The target is an HK97 gp10 family phage protein from Micromonospora, and the sequence used here may be a single domain of it.

Target sequence: MGAGFVHDELGRWVAKLDRALSEAPDEVTKVVARGALNVKKDAQARAKRIGQHVRRYPSSIGYDLRQGLRGPVAEIGPEVGRGQGSLGSILENGSPTSPPHPHMLPAGQAEAPRFERALEDLAVRLLEGR

Starting binder, an 82-residue minibinder: DPGNILTIRYSFEDDDGNVVEGEIRVRVRDPDDIREALAEFLVDYLYFYVVFPGDLTVEKEVSEDDDGAAVLRLRVRAHRAQ

Predicted complex (target, then binder):
């Protein structure tokens, strides 16, 4: 296989790359939304195990997908105006009088490898036109 | 044989002007080798897009090196929407 073959094939793949780049914003938004939902669900499950004294806290955890100036933004976490949402920082980090109960950070950490795999799978799909 | 070599040289410039550069060299035995190299680049592009979402431009240039091997240059720039 020589230079002529590489140049011929490269032109074809540059065209496929151009299509992939044009489709990437919409597809990345979907991957971000799925990842945010997964983190929310994992964090809620972890928060349910904290205790009965904060039984209204897990449902305060939500996410919002927004179109920011630079593209999609997912905000995930407890909402102060819902249930016991104002307890979020104390529950996550602890206080001088209570132990920490991490739930948001571990949920994010657990999702990271899945999110990475989702982006890798997306790159392949975009180049293949799937 | 330099005729079978593809070098992909790429850079990512953020909206503060910081630049990260990289290179993928591949011996092309069949068309899948080019696809796999571009997929490697595209994974990095998608990570960059997630971190610096917004208007990205990609400049593409095909050329040859001193040995006649194919070179694809990819320059990704993030632009602040104002």
């Amino acid at each position: 296989m020589g230079a002529g073959f590489v140049h011929d094939e490269l032109g074809r793949w540059v065209a496929k790359l151009d299509r992939a780049l044009s489709e990437a914003p919409d597809e990345v938004t979907k991957v971000v939304a799925r990842g945010a939902l997964n983190v929310k669900k994992d964090a809620q499950a972890r928060a349910k195990r904290i205790g009965q004294h904060v039984r209204r806290y897990p449902s305060s955890i939500g996410y919002d997908l927004r179109q920011g100036l630079r593209g999609p933004v997912a905000e995930i976490g407890p909402e102060v105006g819902r249930g016991q949402g104002s307890l979020g920082s104390i529950l996550e980090n602890g206080s001088p009088t209570s132990p920490p109960h991490p739930h948001m950070l571990p949920a994010g950490q657990a999702e990271a490898p899945r999110f990475e795999r989702a982006l890798e799978d997306l790159a392949v799909r975009l180049l293949e036109g799937r | 044989d330099p005729g079978n070599i593809l070098t992909i040289r790429y850079s990512f410039e953020d909206d503060d002007g910081n630049v990260v550069e990289g290179e993928i060299r591949v011996r092309v035995r069949d068309p899948d080798d080019i696809r796999e190299a571009l997929a490697e680049f595209l994974v990095d592009y998608l990570y960059f897009y997630v971190v610096f979402p917004g208007d990205l431009t990609v400049e593409k240039e095909v050329s040859e090196d001193d040995d006649g091997a194919a070179v694809l240059r990819l320059r990704v720039r993030a632009h602040r929407a104002q």

The site is largely helical. It runs along the target's N-terminal region, including Leu10, Trp13, Leu17, Leu21 and Val28, and its C-terminal stretch from Phe115 to Glu128, with a loop around Arg70 to one side. The binder meets it with one helix and the adjoining strands. All structures and binding changes here come from computation, and none is measured in the lab.

Every swap is in the binder and is judged against the parent sequence, meaning the best design so far.

The first trial is Tyr49Phe/Gly54Arg/Glu64Trp/Leu74Ser. In the parent, Tyr49 rests on target Pro25 and Val28, Gly54 shares a backbone hydrogen bond with target Arg70, Glu64 hydrogen-bonds to target His7, and Leu74 meets target Leu17. The variant shows much poorer predicted binding. Phe49 keeps the tyrosine's contacts, Arg54 bonds to target Gln67 instead, Trp64 lies against target Ala3 and His7, and Ser74 has no steady partner. Lost nonpolar contact at 74 may contribute, but the four swaps cannot be separated.

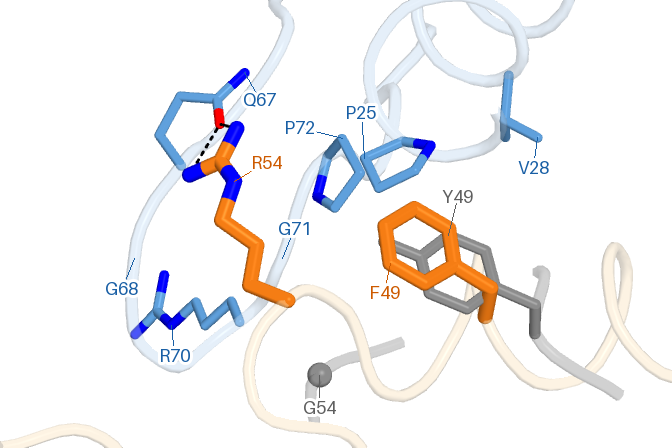
Tyr49Phe and Gly54Arg near target Pro25, Val28, Gln67 and Arg70, with old side chains in gray, new ones in orange and target residues in blue. The close-ups each come from a single predicted structure, whose polar contacts are dashed; some don't hold up in repeat predictions, and the text doesn't count them.

Leu74Phe changes only that strand residue facing target Leu17. Predicted binding worsens. The phenylalanine still reaches Leu17, but binder Lys60 and Val62 lose their packing against target Asp18 and Leu10. The larger ring may keep the sheet from seating as closely.

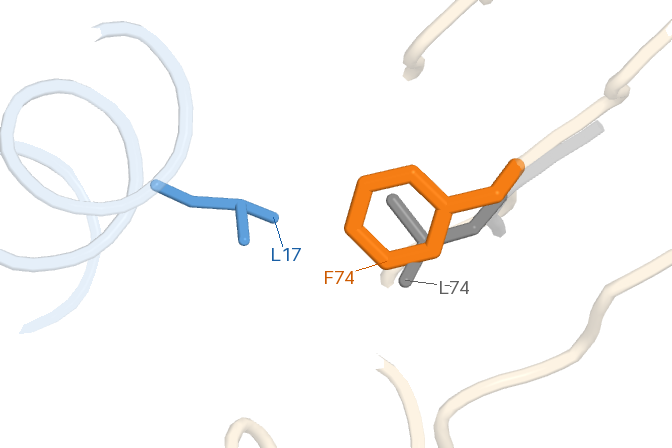
Leu74Phe beside target Leu17.

Leu38Lys replaces a helix residue that sits against target Trp13 and Leu127. Relative to the parent sequence, the variant is expected to bind far worse, and no reliable bound arrangement emerges. The likely cause is the cost of burying a charged amine between two hydrophobic side chains.

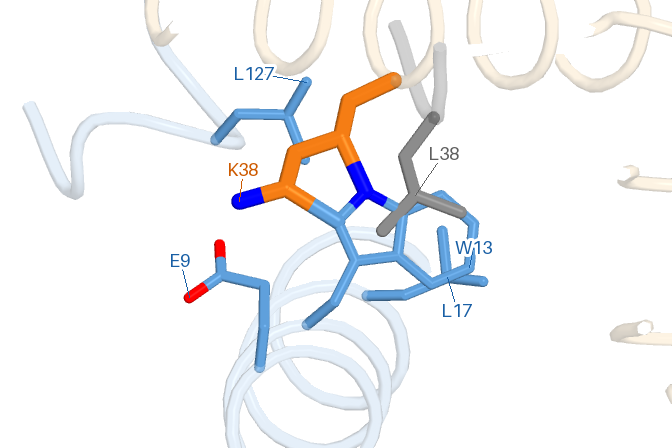
Leu38Lys with target Glu9, Trp13, Leu17 and Leu127.

The next trial is Arg35Thr/Leu38Ile/Tyr47Arg/Leu74Glu. Arg35 lies on target Trp13 and forms a salt bridge with target Glu128, Tyr47 touches target Glu116 and Leu119, and the two leucines cover target Trp13, Leu127 and Leu17. Once these swaps are made, the modelled interaction is severely undermined. The binder's placement is too uncertain to read contacts from. A charge facing Leu17 and the removal of a salt bridge are plausible causes, and isoleucine at 38 cannot be judged separately.

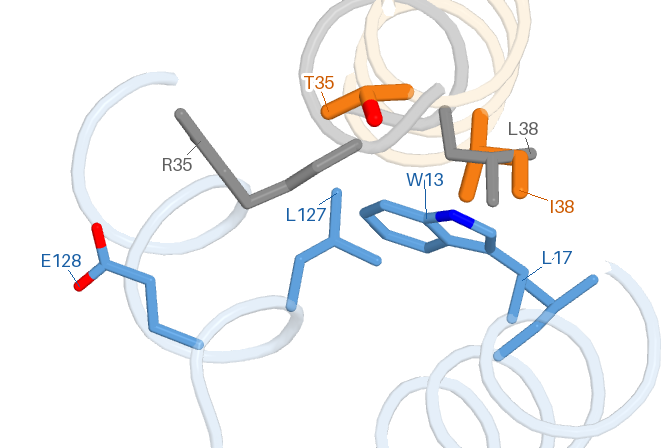
Leu38Ile and Arg35Thr with target Trp13, Leu17, Leu127 and Glu128.

Leu42Tyr alters a helix position that contacts target Ala123, Leu126 and Leu127. In its presence, predicted binding appears unaffected, so the parent is kept. The tyrosine retains those partners, adds target Leu17, Ala20 and Leu21, and hydrogen-bonds to the Ala20 backbone. There seems to be room for a ring here, though the contacts do not explain why filling it brings no gain.

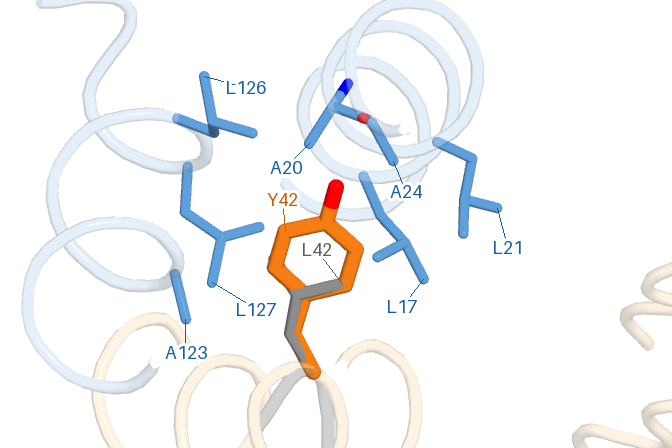
Leu42Tyr among target Leu17, Ala20, Leu21, Ala123, Leu126 and Leu127.

In Asp30Ser/Lys60Glu/Gly68Ala/Ala70Val, the only firm contact at stake is that of Lys60, which forms a salt bridge with target Asp18. The other three residues graze the target's N-terminal region. The predicted outcome is essentially no change in affinity. Glu60 now sits near the like charge of Asp18, while Val70 settles against target Val6. Either the salt bridge matters little, as is common for exposed ion pairs, or the other swaps offset its loss.

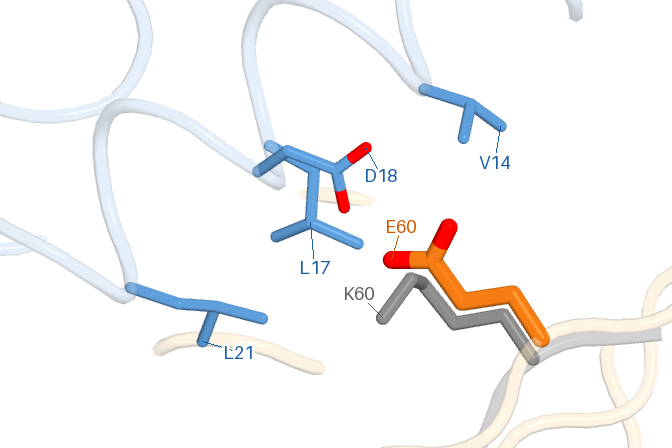
Lys60Glu with target Val14, Leu17, Asp18 and Leu21.

Leu38Glu/Tyr49His/Val58Glu/Ala70Thr covers several parts of the site. Leu38 contacts target Trp13 and Leu127, Tyr49 target Pro25 and Val28, and Val58 target Leu21, while Ala70 only brushes target Val6, His7 and Leu10. This variant shows far poorer predicted binding, with no dependable docked structure. Two carboxylates take the place of nonpolar side chains that face hydrophobic surface, which is probably costly, although neither is tested alone.

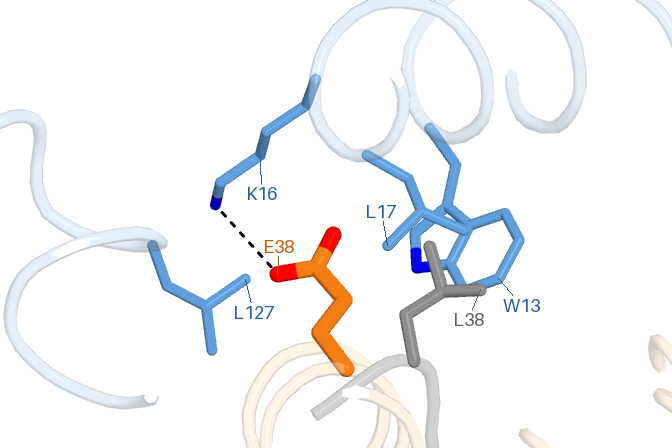
Leu38Glu with target Trp13, Lys16, Leu17 and Leu127.

Leu74Lys returns to the strand position opposite target Leu17. Computed binding worsens sharply, and the complex cannot be modelled with confidence. Together with the phenylalanine result, this suggests that the position needs both nonpolar character and a size close to that of leucine.

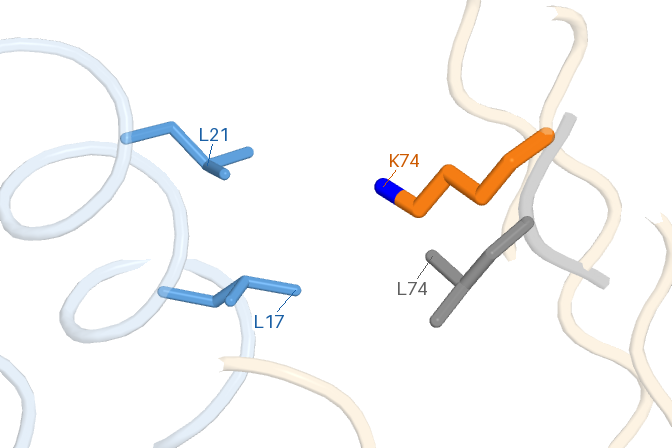
Leu74Lys laid onto the parent's pose, with target Leu17 and Leu21.

Leu6Val shortens a residue on the binder's first strand that touches target Leu10. Relative to the parent, the variant is predicted to bind about the same. Valine still reaches Leu10, so a smaller hydrophobic side chain appears sufficient. The swap is not carried forward.

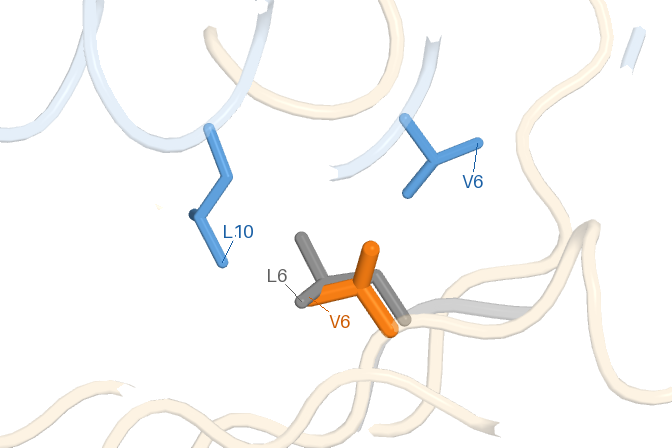
Binder swap Leu6Val with target Val6 and Leu10.

Arg29Met/Arg35Trp/Lys60Met/Glu64Leu replaces four charged residues. Arg29 skims target Met1, while Arg35, Lys60 and Glu64 make polar bonds to target Glu128, Asp18 and His7, respectively. With these swaps made, the predicted interaction is weakened. Trp35 lies on target Trp13 and Val124, Met60 on target Leu17 and Asp18, and Leu64 on target Ala3 and His7, while Met29 has no steady contact. The new packing apparently fails to repay two salt bridges and a hydrogen bond, though no single swap can be blamed.

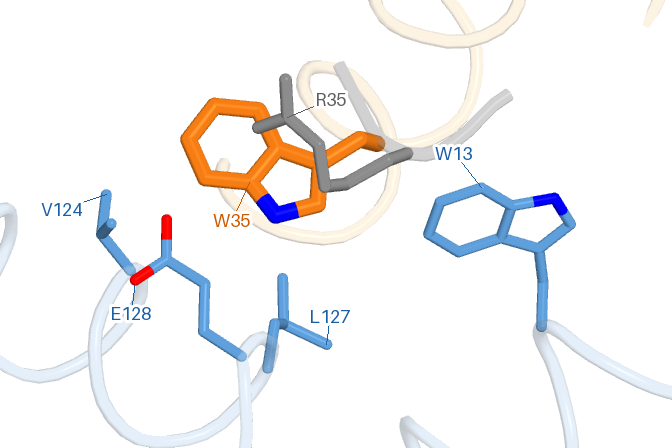
Arg35Trp with target Trp13, Val124, Leu127 and Glu128.

Arg29Ser/Phe52Arg/Pro53Val/Gly68Thr involves the rim of the interface. Pro53 rests on target Arg70 and Gly71, and Arg29, Phe52 and Gly68 lightly touch target Met1, Arg70 and Ala3, respectively. In the presence of these swaps, modelled binding appears unaffected. Val53 takes over the proline's contacts, Ser29 remains marginal, and Arg52 and Thr68 find no lasting partner. These peripheral positions seem to contribute little, and the parent stands.

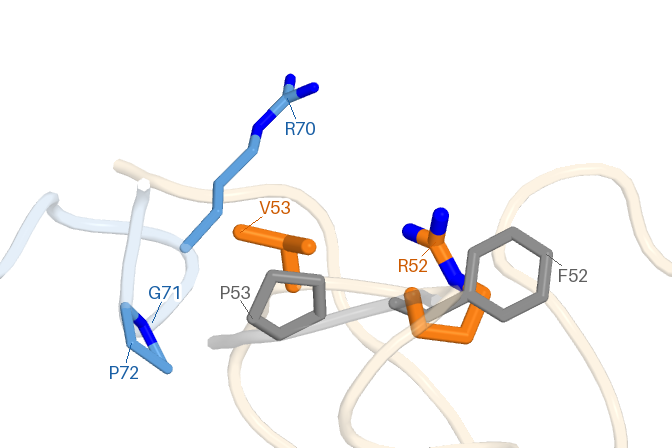
Pro53Val and Phe52Arg beside target Arg70, Gly71 and Pro72.

Leu46Phe enlarges a helix residue that contacts target Leu122 and Ala123. The predicted outcome is a gain of affinity, and the variant becomes the parent sequence. The phenylalanine keeps both partners and extends to target Ala24, Val28 and Leu119. It probably fills a hydrophobic hollow between the target's helices that leucine only partly occupies.

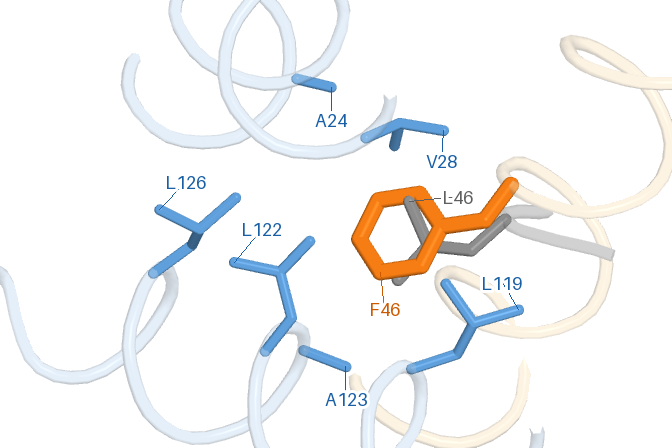
Leu46Phe among target Ala24, Val28, Leu119, Leu122, Ala123 and Leu126.

Asp15Ala/Val26Thr/Pro31Ser/Tyr49Gln is made with Phe46 in place. Here Asp15 forms a salt bridge with target Arg70, Val26 has no steady target contact, Pro31 grazes target Glu9 and Trp13, and Tyr49 lies against target Pro25, Val28 and Pro72. The variant shows better predicted binding, and all four swaps are carried forward. Gln49 touches target Ala24 and Val28 and hydrogen-bonds to the Ala24 backbone. Ala15 gives up the salt bridge, Thr26 stays clear of the target, and Ser31 touches it only lightly. A slimmer polar residue may suit the edge of the Phe46 hollow, but the gain belongs to the set.

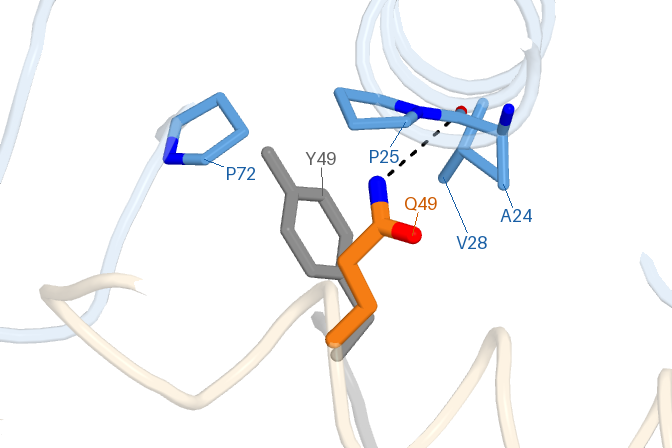
Tyr49Gln with target Ala24, Pro25, Val28 and Pro72.

Arg9Thr changes a first-strand residue with no steady target contact. Predicted binding holds, and the parent is retained. The threonine likewise has no partner. In this model binder Gln49 shifts to target Pro25 and loses its hydrogen bond, which cautions against treating that bond as the source of the preceding gain.

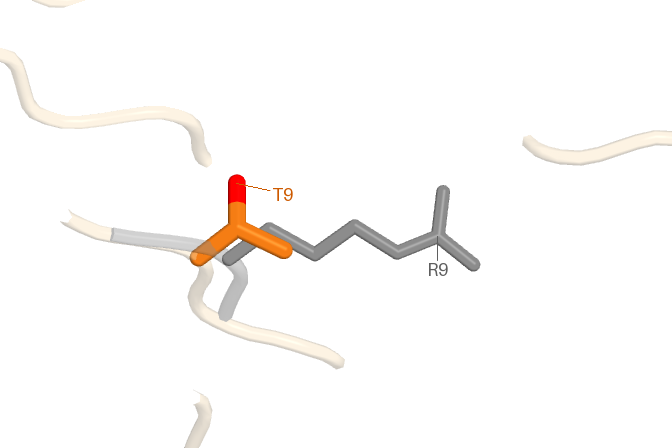
Arg9Thr, with no target residue close enough to be drawn.

Leu6Phe puts a ring at the strand position that touches target Leu10. Relative to the parent, the variant is expected to bind about the same. Phe6 reaches both Val6 and Leu10 of the target, while binder Leu72 loses its contact with Leu10. As valine is also tolerated, position 6 seems to accept hydrophobic residues of varied size.

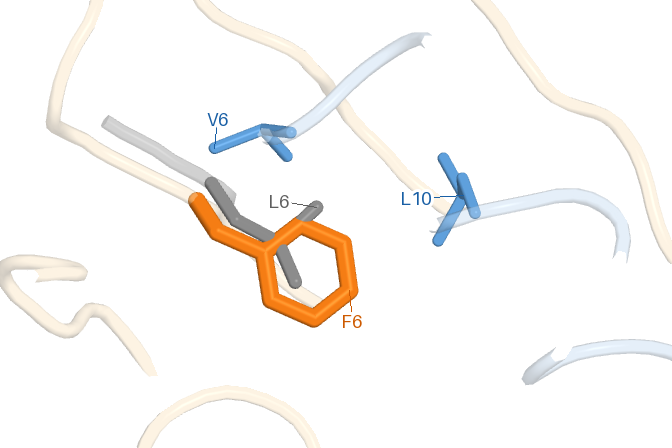
Binder swap Leu6Phe with target Val6 and Leu10.

Ser31Phe replaces a helix residue that only brushes target Phe5, Glu9 and Trp13. Once it is made, the computed interaction stays at the parent's level. The ring lies against Phe5 and Glu9, but binder Ile34 loses its own contact with Glu9. Added bulk at this edge may simply trade one contact for another, and serine is kept.

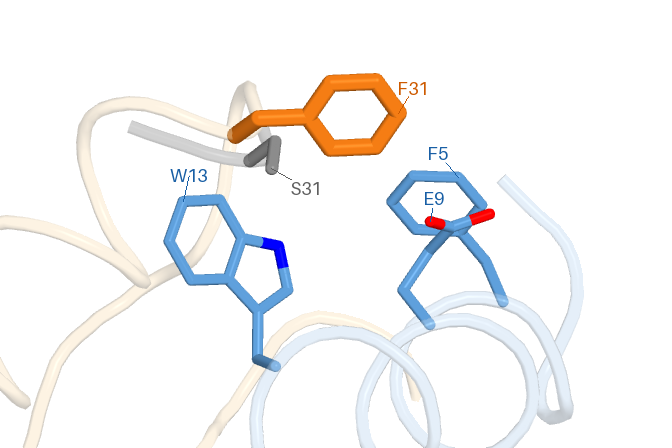
Ser31Phe with target Phe5, Glu9 and Trp13.

Tyr45Glu/Phe46Trp/Phe52Ile/Leu74Val alters three packing residues and one at the rim. Tyr45 covers target Leu21, Phe46 occupies the hollow between target Ala24 and Leu122, Phe52 skims target Arg70, and Leu74 meets target Leu17. In the presence of these swaps, predicted binding appears greatly diminished. Trp46 keeps the phenylalanine's partners and adds target Leu126, but Glu45 scarcely reaches Leu21, and Ile52 and Val74 have no steady contact. Poorer coverage of Leu17 and Leu21 is a likely cause, although crowding by the tryptophan cannot be excluded.

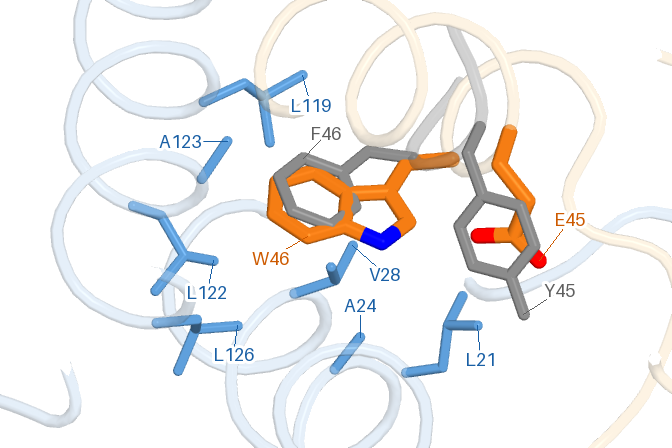
Phe46Trp and Tyr45Glu with target Leu21, Ala24, Val28, Leu119, Leu122 and Ala123.

The best design overall is Asp15Ala/Val26Thr/Pro31Ser/Leu46Phe/Tyr49Gln. It is predicted to bind far better than the starting binder, and its interface is modelled with confidence.

Final sequence: DPGNILTIRYSFEDADGNVVEGEIRTRVRDSDDIREALAEFLVDYFYFQVVFPGDLTVEKEVSEDDDGAAVLRLRVRAHRAQ

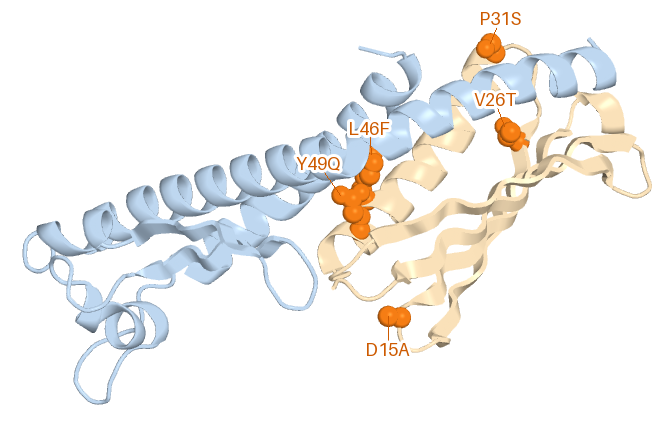
The final complex, with the target in pale blue, the binder in pale orange and side chains that differ from the start as orange spheres.

Against this target, the predictions favor a continuous hydrophobic face built from the binder's helix and sheet. The clearest preferences are phenylalanine at 46, reaching from target Ala24 and Val28 to Leu119, Leu122 and Ala123, leucine at 38 against target Trp13 and Leu127, and leucine at 74 against target Leu17. Position 42 takes leucine or tyrosine, and position 6 takes valine, leucine or phenylalanine. Binder Tyr45 and Val58, which cover target Leu21, appear worth keeping, as do the polar pairs of binder Arg35 with target Glu128 and binder Glu64 with target His7, though these are only tested in combination. Glutamine at 49 is likewise favored only as part of a set, and the salt bridges to target Arg70 and Asp18 can each be lost without a net predicted cost. The predictions argue against charge at 38 or 74 and against a bulky ring at 74, and probably against a shorter side chain there. They give no reward for extra bulk at 6, 31 or 42, even where it adds contacts.